Designing a nanobody against bacterial phosphoglycerate mutase

Target, bacterial phosphoglycerate mutase: MEQIILARHCQTDLLASGDSSTRRNDSPLSELGLKQAAQVSKFVNKFEYDAVFSSLFIRTIKTAEIINENKKPQFANINLSEYFAGDDGKGRESTTMGIARTMSFIYPMFDLYKSIVIVGHNAINSTILRSFLNMEFEEAEGYFKSVGQVLVLRRDWQKGDKVWHIEDKFTPDQE

Starting nanobody, numbered sequentially along the chain: EVQLVESGGGVVQPGGSLRLSCVASRIDISKHWMAWYRQTPGNQRDWLATIQTSGKAYYADSVKGRFTVSRDNAKNTVYLQMNSLRPEDTALYYCRDLRYSYWGQGTLVTVSS

Backbone model:
Amino acid sequence: MEQIILARHCQTDLLASGDSSTRRNDSPLSELGLKQAAQVSKFVNKFEYDAVFSSLFIRTIKTAEIINENKKPQFANINLSEYFAGDDGKGRESTTMGIARTMSFIYPMFDLYKSIVIVGHNAINSTILRSFLNMEFEEAEGYFKSVGQVLVLRRDWQKGDKVWHIEDKFTPDQE
Amino acid sequence: EVQLVESGGGVVQPGGSLRLSCVASRIDISKHWMAWYRQTPGNQRDWLATIQTSGKAYYADSVKGRFTVSRDNAKNTVYLQMNSLRPEDTALYYCRDLRYSYWGQGTLVTVSS
Repeated sequence: MEQIILARHCQTDLLASGDSSTRRNDSPLSELGLKQAAQVSKFVNKFEYDAVFSSLFIRTIKTAEIINENKKPQFANINLSEYFAGDDGKGRESTTMGIARTMSFIYPMFDLYKSIVIVGHNAINSTILRSFLNMEFEEAEGYFKSVGQVLVLRRDWQKGDKVWHIEDKFTPDQE
Repeated sequence: EVQLVESGGGVVQPGGSLRLSCVASRIDISKHWMAWYRQTPGNQRDWLATIQTSGKAYYADSVKGRFTVSRDNAKNTVYLQMNSLRPEDTALYYCRDLRYSYWGQGTLVTVSS
């Protein structure tokens, strides 16, 4: 695998309303979210990809669907879902658990695809980013603070370059 | 070995037109997305346009409406038609295979009165 395009889902109706329950609750993309997803799609489709993955949330599935203009294989997977916060903070998922489940999904894809798109969430995308670029979580989280943010991660494995780097990035309009 | 060879660069006056070609060898571009980039001295390569296997094209805002990417799969060639050229379009122009990230050597475009 030589490229991972890592995107945060676009704005939802809950986010637009200011509802603080968005981490646990799912909702459709807002009107702004649909416009953001079109902008994200235009950016992502300047790069070649083989497959598109999302979490099980409608907000990531719909964002992935809009990105997938070329009708590549598309899958939803629970291992890309946002961190579980638990009720009253009890049963909160650890960073180690998030690393384990995301890598258990992504590493098998290395033999199947040369380039993938992942549509996820702020905290889980930050975990994925730091797993490939070996940065602290707080720095990685900074790349996905806004909805619809995209990073393109690349390495030239066939040319002997095993080190991942940020090839490009994009932030859609926030208003 | 895979090769991408750009040609068609040269000196042109502002408002002029040029057509760049990228001929590929030992790679079948009909199965790959292809892109054009440009580079000015001291800067990173800037993305300009992508053409997908379907023929659908995407453009950077700075060149949209002035540049057109196309392909001829029978000749294993990608084109960049550049119209209404400006001094800021002066750069070294590269084509790129987006599946394996092969680059050409570049062709120089100079827009000068």

All structures and binding outcomes here come from prediction rather than measurement.

Would swapping the starting nanobody, our first template, for a Y58→E candidate improve predicted binding?

Result: No, it is a setback. In CDR2, Y58 lies against target K42 and N45 and hydrogen bonds to E69. With glutamate, no reliable binding pose emerges, plausibly because the ring is gone and a negative charge faces E69.

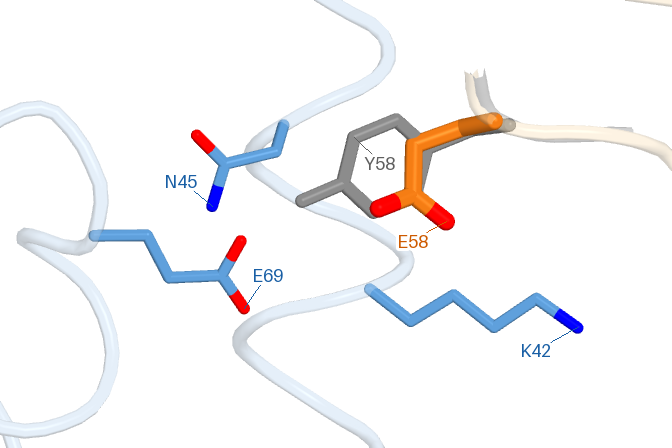
Binder Y58→E with target K42, N45 and E69, showing the old side chain in gray, the new one in orange and target residues in blue. Only one of the repeated predictions is pictured each time, with dashes for its possible hydrogen bonds; the text goes by what most predictions agree on, which may be fewer bonds.

Were the binder to carry W33→F and Q52→K, how would it fare relative to the template?

Result: Likely far worse. W33 in CDR1 contacts target N45, F47, E48, Y49 and N70, with a backbone hydrogen bond to E48. Q52 in CDR2 hydrogen bonds to target N70 and the backbone of N45. The candidate cannot be placed with confidence, and either replacement, or both, could be responsible.

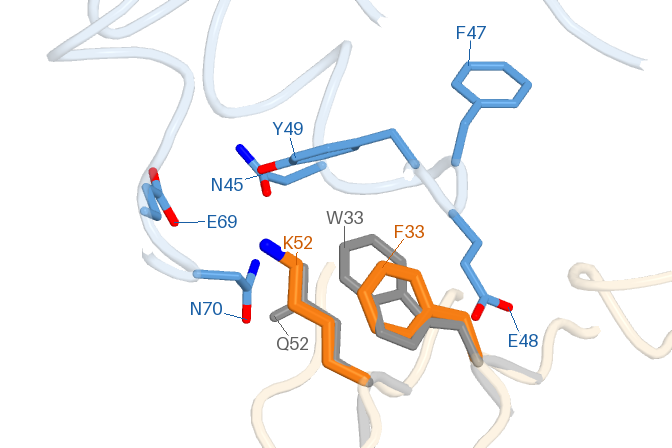
W33→F and Q52→K laid onto the template's pose, with target N45, F47, E48, Y49, E69 and N70.

If a Y100→S candidate were made, would it lose grip on the target?

Result: Yes, its predicted grip loosens greatly. Y100 in CDR3 rests against target K114 and Q158. Serine is probably too short to reach them, and the binding pose becomes uncertain.

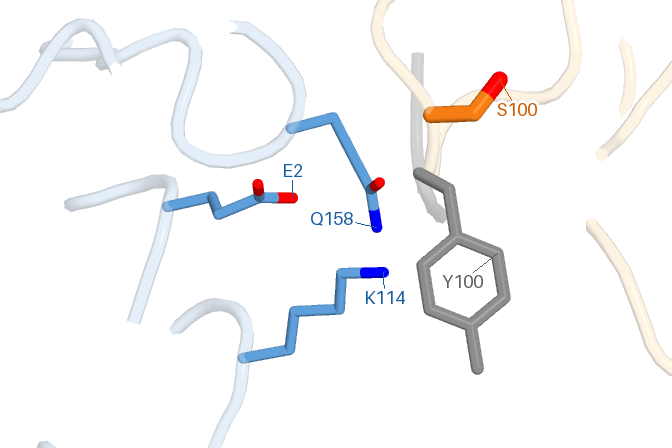
Y100→S with target E2, K114 and Q158.

Might an H32→E candidate be expected to bind more poorly?

Result: Yes, much poorer binding is expected. H32 in CDR1 only grazes target E48, so lost contact hardly explains why no clear pose remains. Repulsion between the new glutamate and E48 is one possibility.

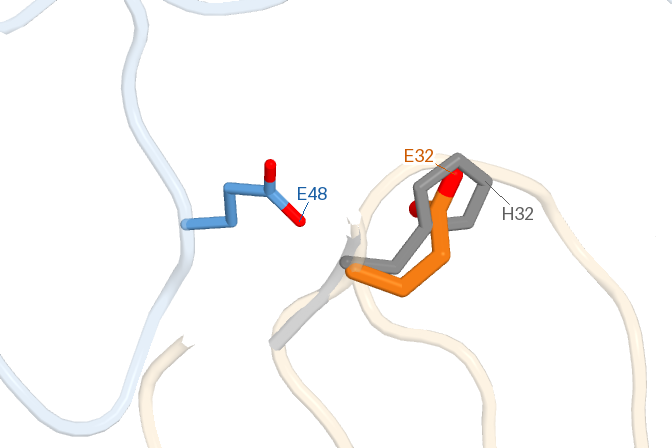
H32→E laid onto the template's pose, beside target E48.

Does a Y58→D candidate hold onto the target as well as the template does?

Result: No, it is predicted to hold on far less well, with no dependable pose. Like glutamate, aspartate removes the ring lying on target K42 and N45 and puts an acid near E69. Both results suggest that an acid is a poor substitute here, without separating the cost of charge from that of lost packing.

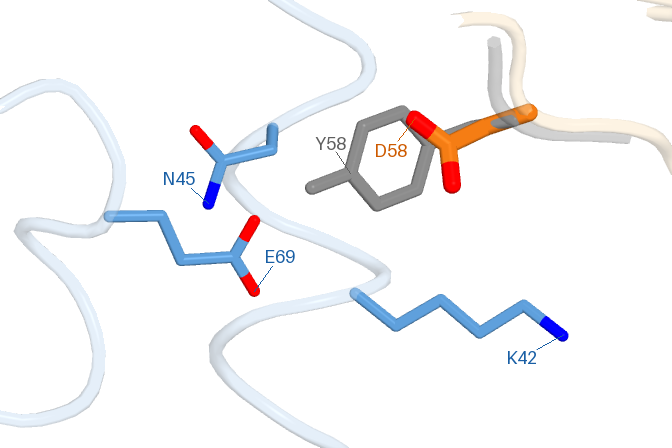
Y58→D with target K42, N45 and E69.

Would trading the template for a candidate with R99→K and Y100→T improve binding?

Result: No, the prediction is a setback. R99 in CDR3 forms salt bridges with target E48 and D50, makes a backbone hydrogen bond to E48, and leans on E48 and K114. Lysine keeps the charge but lacks arginine's broad, forked tip, while threonine lacks the ring that meets target K114 and Q158. The pose is uncertain, and neither replacement can be blamed alone.

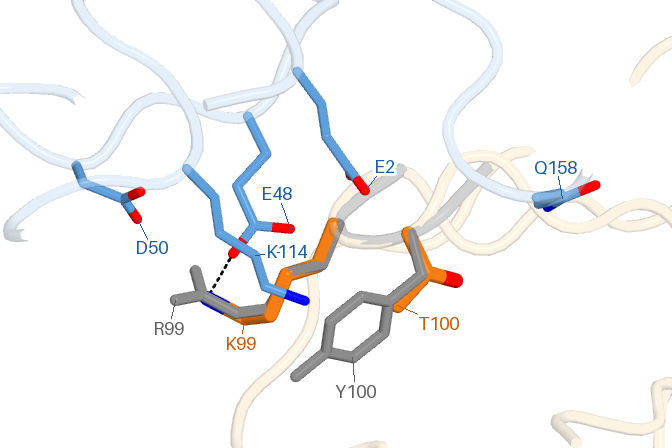
R99→K and Y100→T with target E2, E48, D50, K114 and Q158.

Were the binder to carry Y102→W, how would it compare with the template?

Result: Likely better. Both the old and new CDR3 residues rest against target K159. The larger tryptophan ring may cover more of that lysine's hydrocarbon stem or interact more favorably with its charge. This candidate becomes the template.

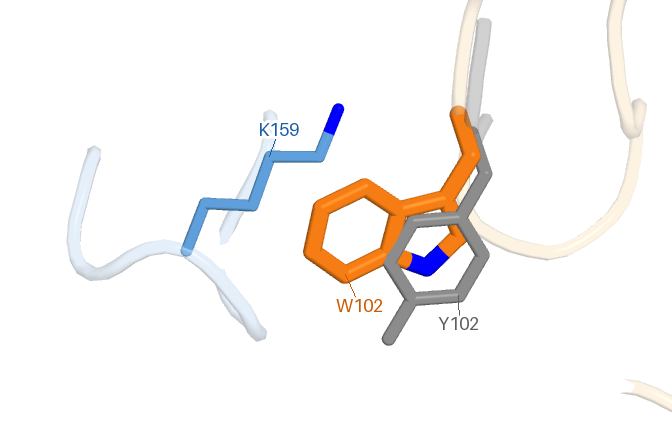
Y102→W with target K159.

If S101→I were introduced, would the binder lose grip?

Result: Yes, its modelled grip loosens sharply. S101 in CDR3 makes a backbone hydrogen bond to target K159. Isoleucine could in principle keep that bond, yet no convincing pose is found. Its branched, nonpolar side chain may distort the loop or sit badly among charged neighbors.

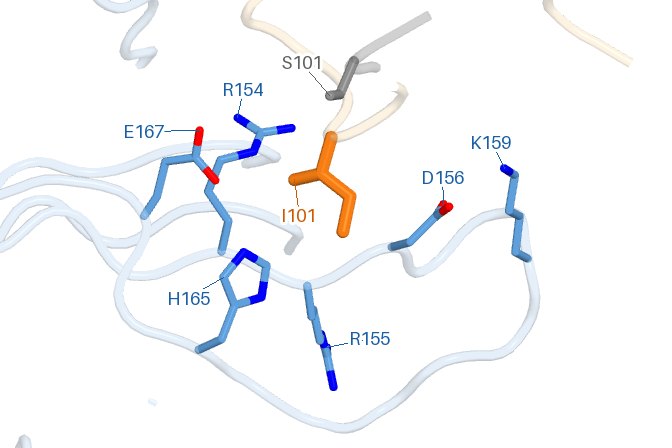
S101→I with target R154, R155, D156, K159, H165 and E167.

Might a Y100→Q candidate be expected to bind more weakly?

Result: Yes, weaker binding is expected. Glutamine keeps the contact with target Q158 but loses the one with K114, and binder R99 now sits close to that lysine's like charge. Together with the serine result, this suggests that the tyrosine ring is valuable for covering K114.

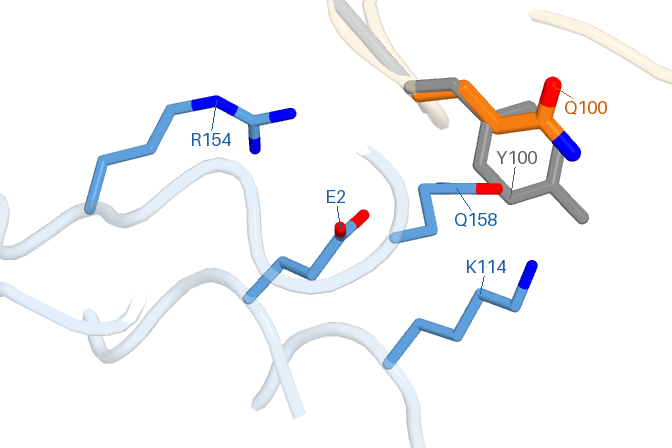
Y100→Q with target E2, K114, R154 and Q158.

Does a candidate with S54→H and R96→S still hold on as well as the template?

Result: No, its computed hold is far weaker, and its pose is unresolved. S54 in CDR2 only brushes target N70, whereas R96 in CDR3 forms a salt bridge with target E167 despite lying near the positive R154. Losing that bridge is a plausible cause, but the bulkier histidine may also contribute.

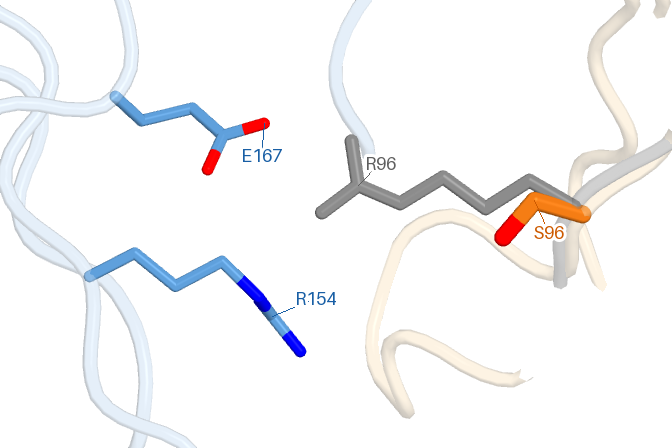
R96→S laid onto the template's pose, with target R154 and E167.

Would adding W33→F alone to the template improve binding?

Result: Yes, an improvement is predicted. Phenylalanine keeps the packing against target F47 and E48 and the backbone hydrogen bond to E48, while giving up N45, Y49 and N70. Those contacts do not explain the gain, though the smaller ring may fit more easily. The result casts suspicion on Q52→K in the earlier pairing, although that candidate also lacked W102. The template now carries F33 and W102.

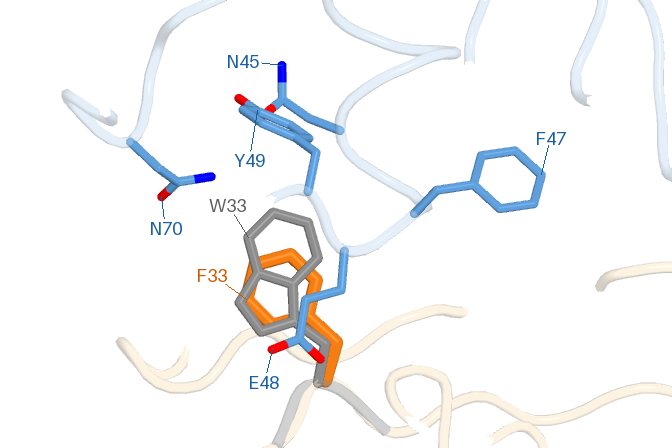
W33→F with target N45, F47, E48, Y49 and N70.

Were the binder to carry F33→N and S101→Y, how would it fare?

Result: Likely far worse than the template, with no trustworthy pose. Asparagine removes the ring that meets target F47 and E48, while tyrosine adds bulk where the binder's backbone bonds to target K159. Either could disrupt the fit.

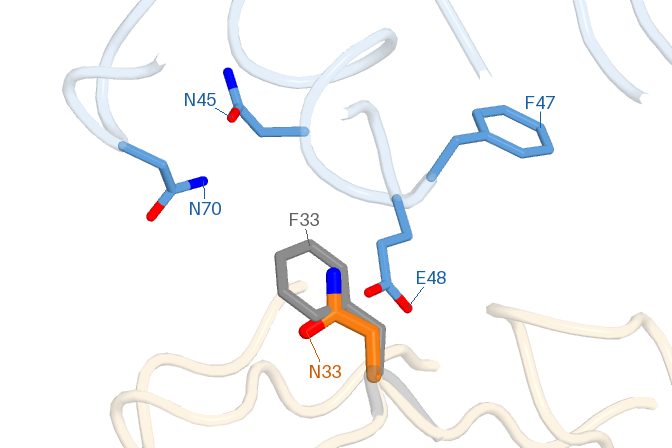
F33→N laid onto the template's pose, with target N45, F47, E48 and N70.

If a candidate with A57→I and S101→N were made, would it lose grip?

Result: No, its grip is predicted to tighten. N101 keeps the backbone hydrogen bond to target K159, settles against R154 and adds a hydrogen bond to D156. Position 57 in CDR2 has no lasting target contact before or after. Elsewhere, binder Q52 gains a hydrogen bond to target E69, binder Y58 gains packing against E69, and framework D61 forms a salt bridge with target K42.

A compact amide seems to suit the charged surroundings of position 101, but an indirect contribution from I57 cannot be excluded. Both replacements join the template.

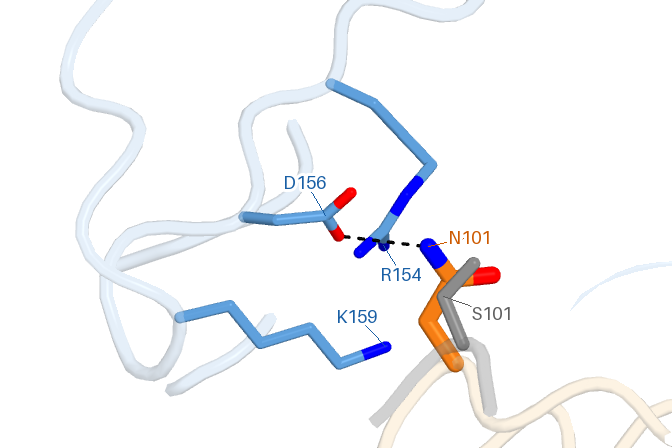
S101→N with target R154, D156 and K159.

Might a candidate with K56→I and L98→T be expected to bind more poorly?

Result: Yes, poorer binding is expected. In CDR3, L98 only skims target K46, F47 and E48, whereas T98 hydrogen bonds to the backbone of E48 and, through its own backbone, to target R154. Binder N101 also gains packing against target D156.

However, replacing K56 in CDR2 removes a salt bridge with target E69, binder Q52 loses its bond to E69, and binder D97 now lies near the like charge of target E48. These costs appear to outweigh the new contacts, though neither replacement is tested alone.

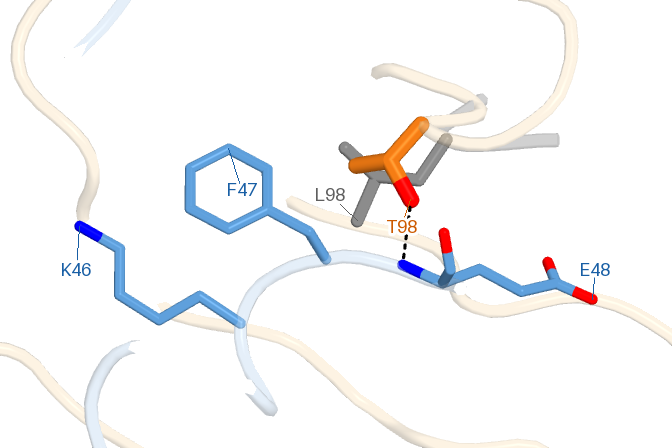
L98→T with target K46, F47 and E48.

Does an F33→Y candidate still hold onto the target as well as the template?

Result: No, it is predicted to hold on less well. Tyrosine keeps the contacts with target F47 and E48 and adds a hydrogen bond to N70. Yet target E69 loses its hydrogen bond from binder Q52 and its packing with binder Y58, so the added hydroxyl may nudge CDR2 out of place.

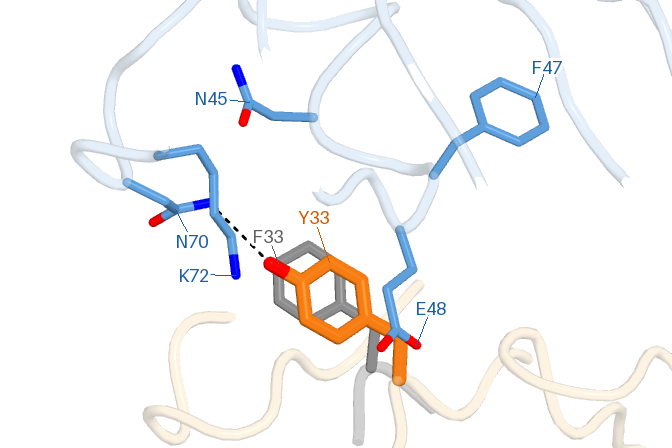
F33→Y with target N45, F47, E48, N70 and K72.

The best design overall carries W33→F, A57→I, S101→N and Y102→W. It is predicted to bind far better than the starting nanobody, with a confidently modelled interface.

Final sequence: EVQLVESGGGVVQPGGSLRLSCVASRIDISKHFMAWYRQTPGNQRDWLATIQTSGKIYYADSVKGRFTVSRDNAKNTVYLQMNSLRPEDTALYYCRDLRYNWWGQGTLVTVSS

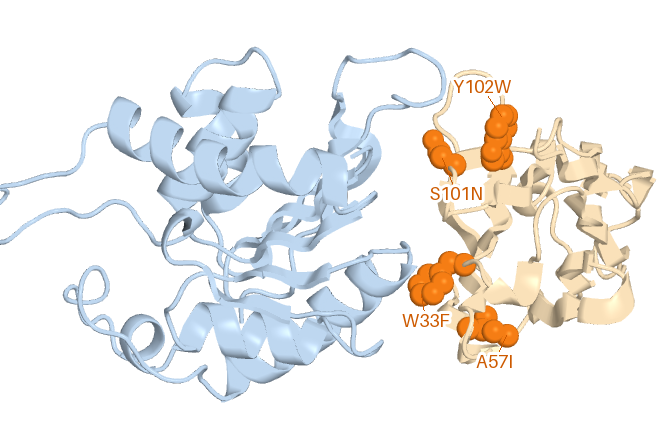
The whole final complex, with the target in pale blue, the binder in pale orange and side chains that differ from the start as orange spheres.

Against this highly charged site, the predictions favor aromatic rings laid along the target's side chains: binder F33 on target F47 and E48, Y58 on K42, N45 and E69, Y100 on K114, and W102 on K159. The preferred size varies by position, with phenylalanine ahead of tryptophan and tyrosine at 33, but tryptophan ahead of tyrosine at 102. Binder W47 and T50 also engage target K46, though neither is varied.

Around those rings, the favored design pairs binder K56 with target E69, D61 with K42, R96 with E167, and R99 with E48 and D50. Neutral amides supply hydrogen bonds, from binder Q52 to target N45, E69 and N70, and from binder N101 to target D156. Support for these polar choices comes from modelled contacts and paired replacements, so their individual worth is less certain.

The predictions disfavor acids at binder positions 32 and 58, small or flexible polar residues in place of Y100, and isoleucine at 101. They also suggest that a new hydrogen bond is a poor trade when it comes with lost contacts around target E69.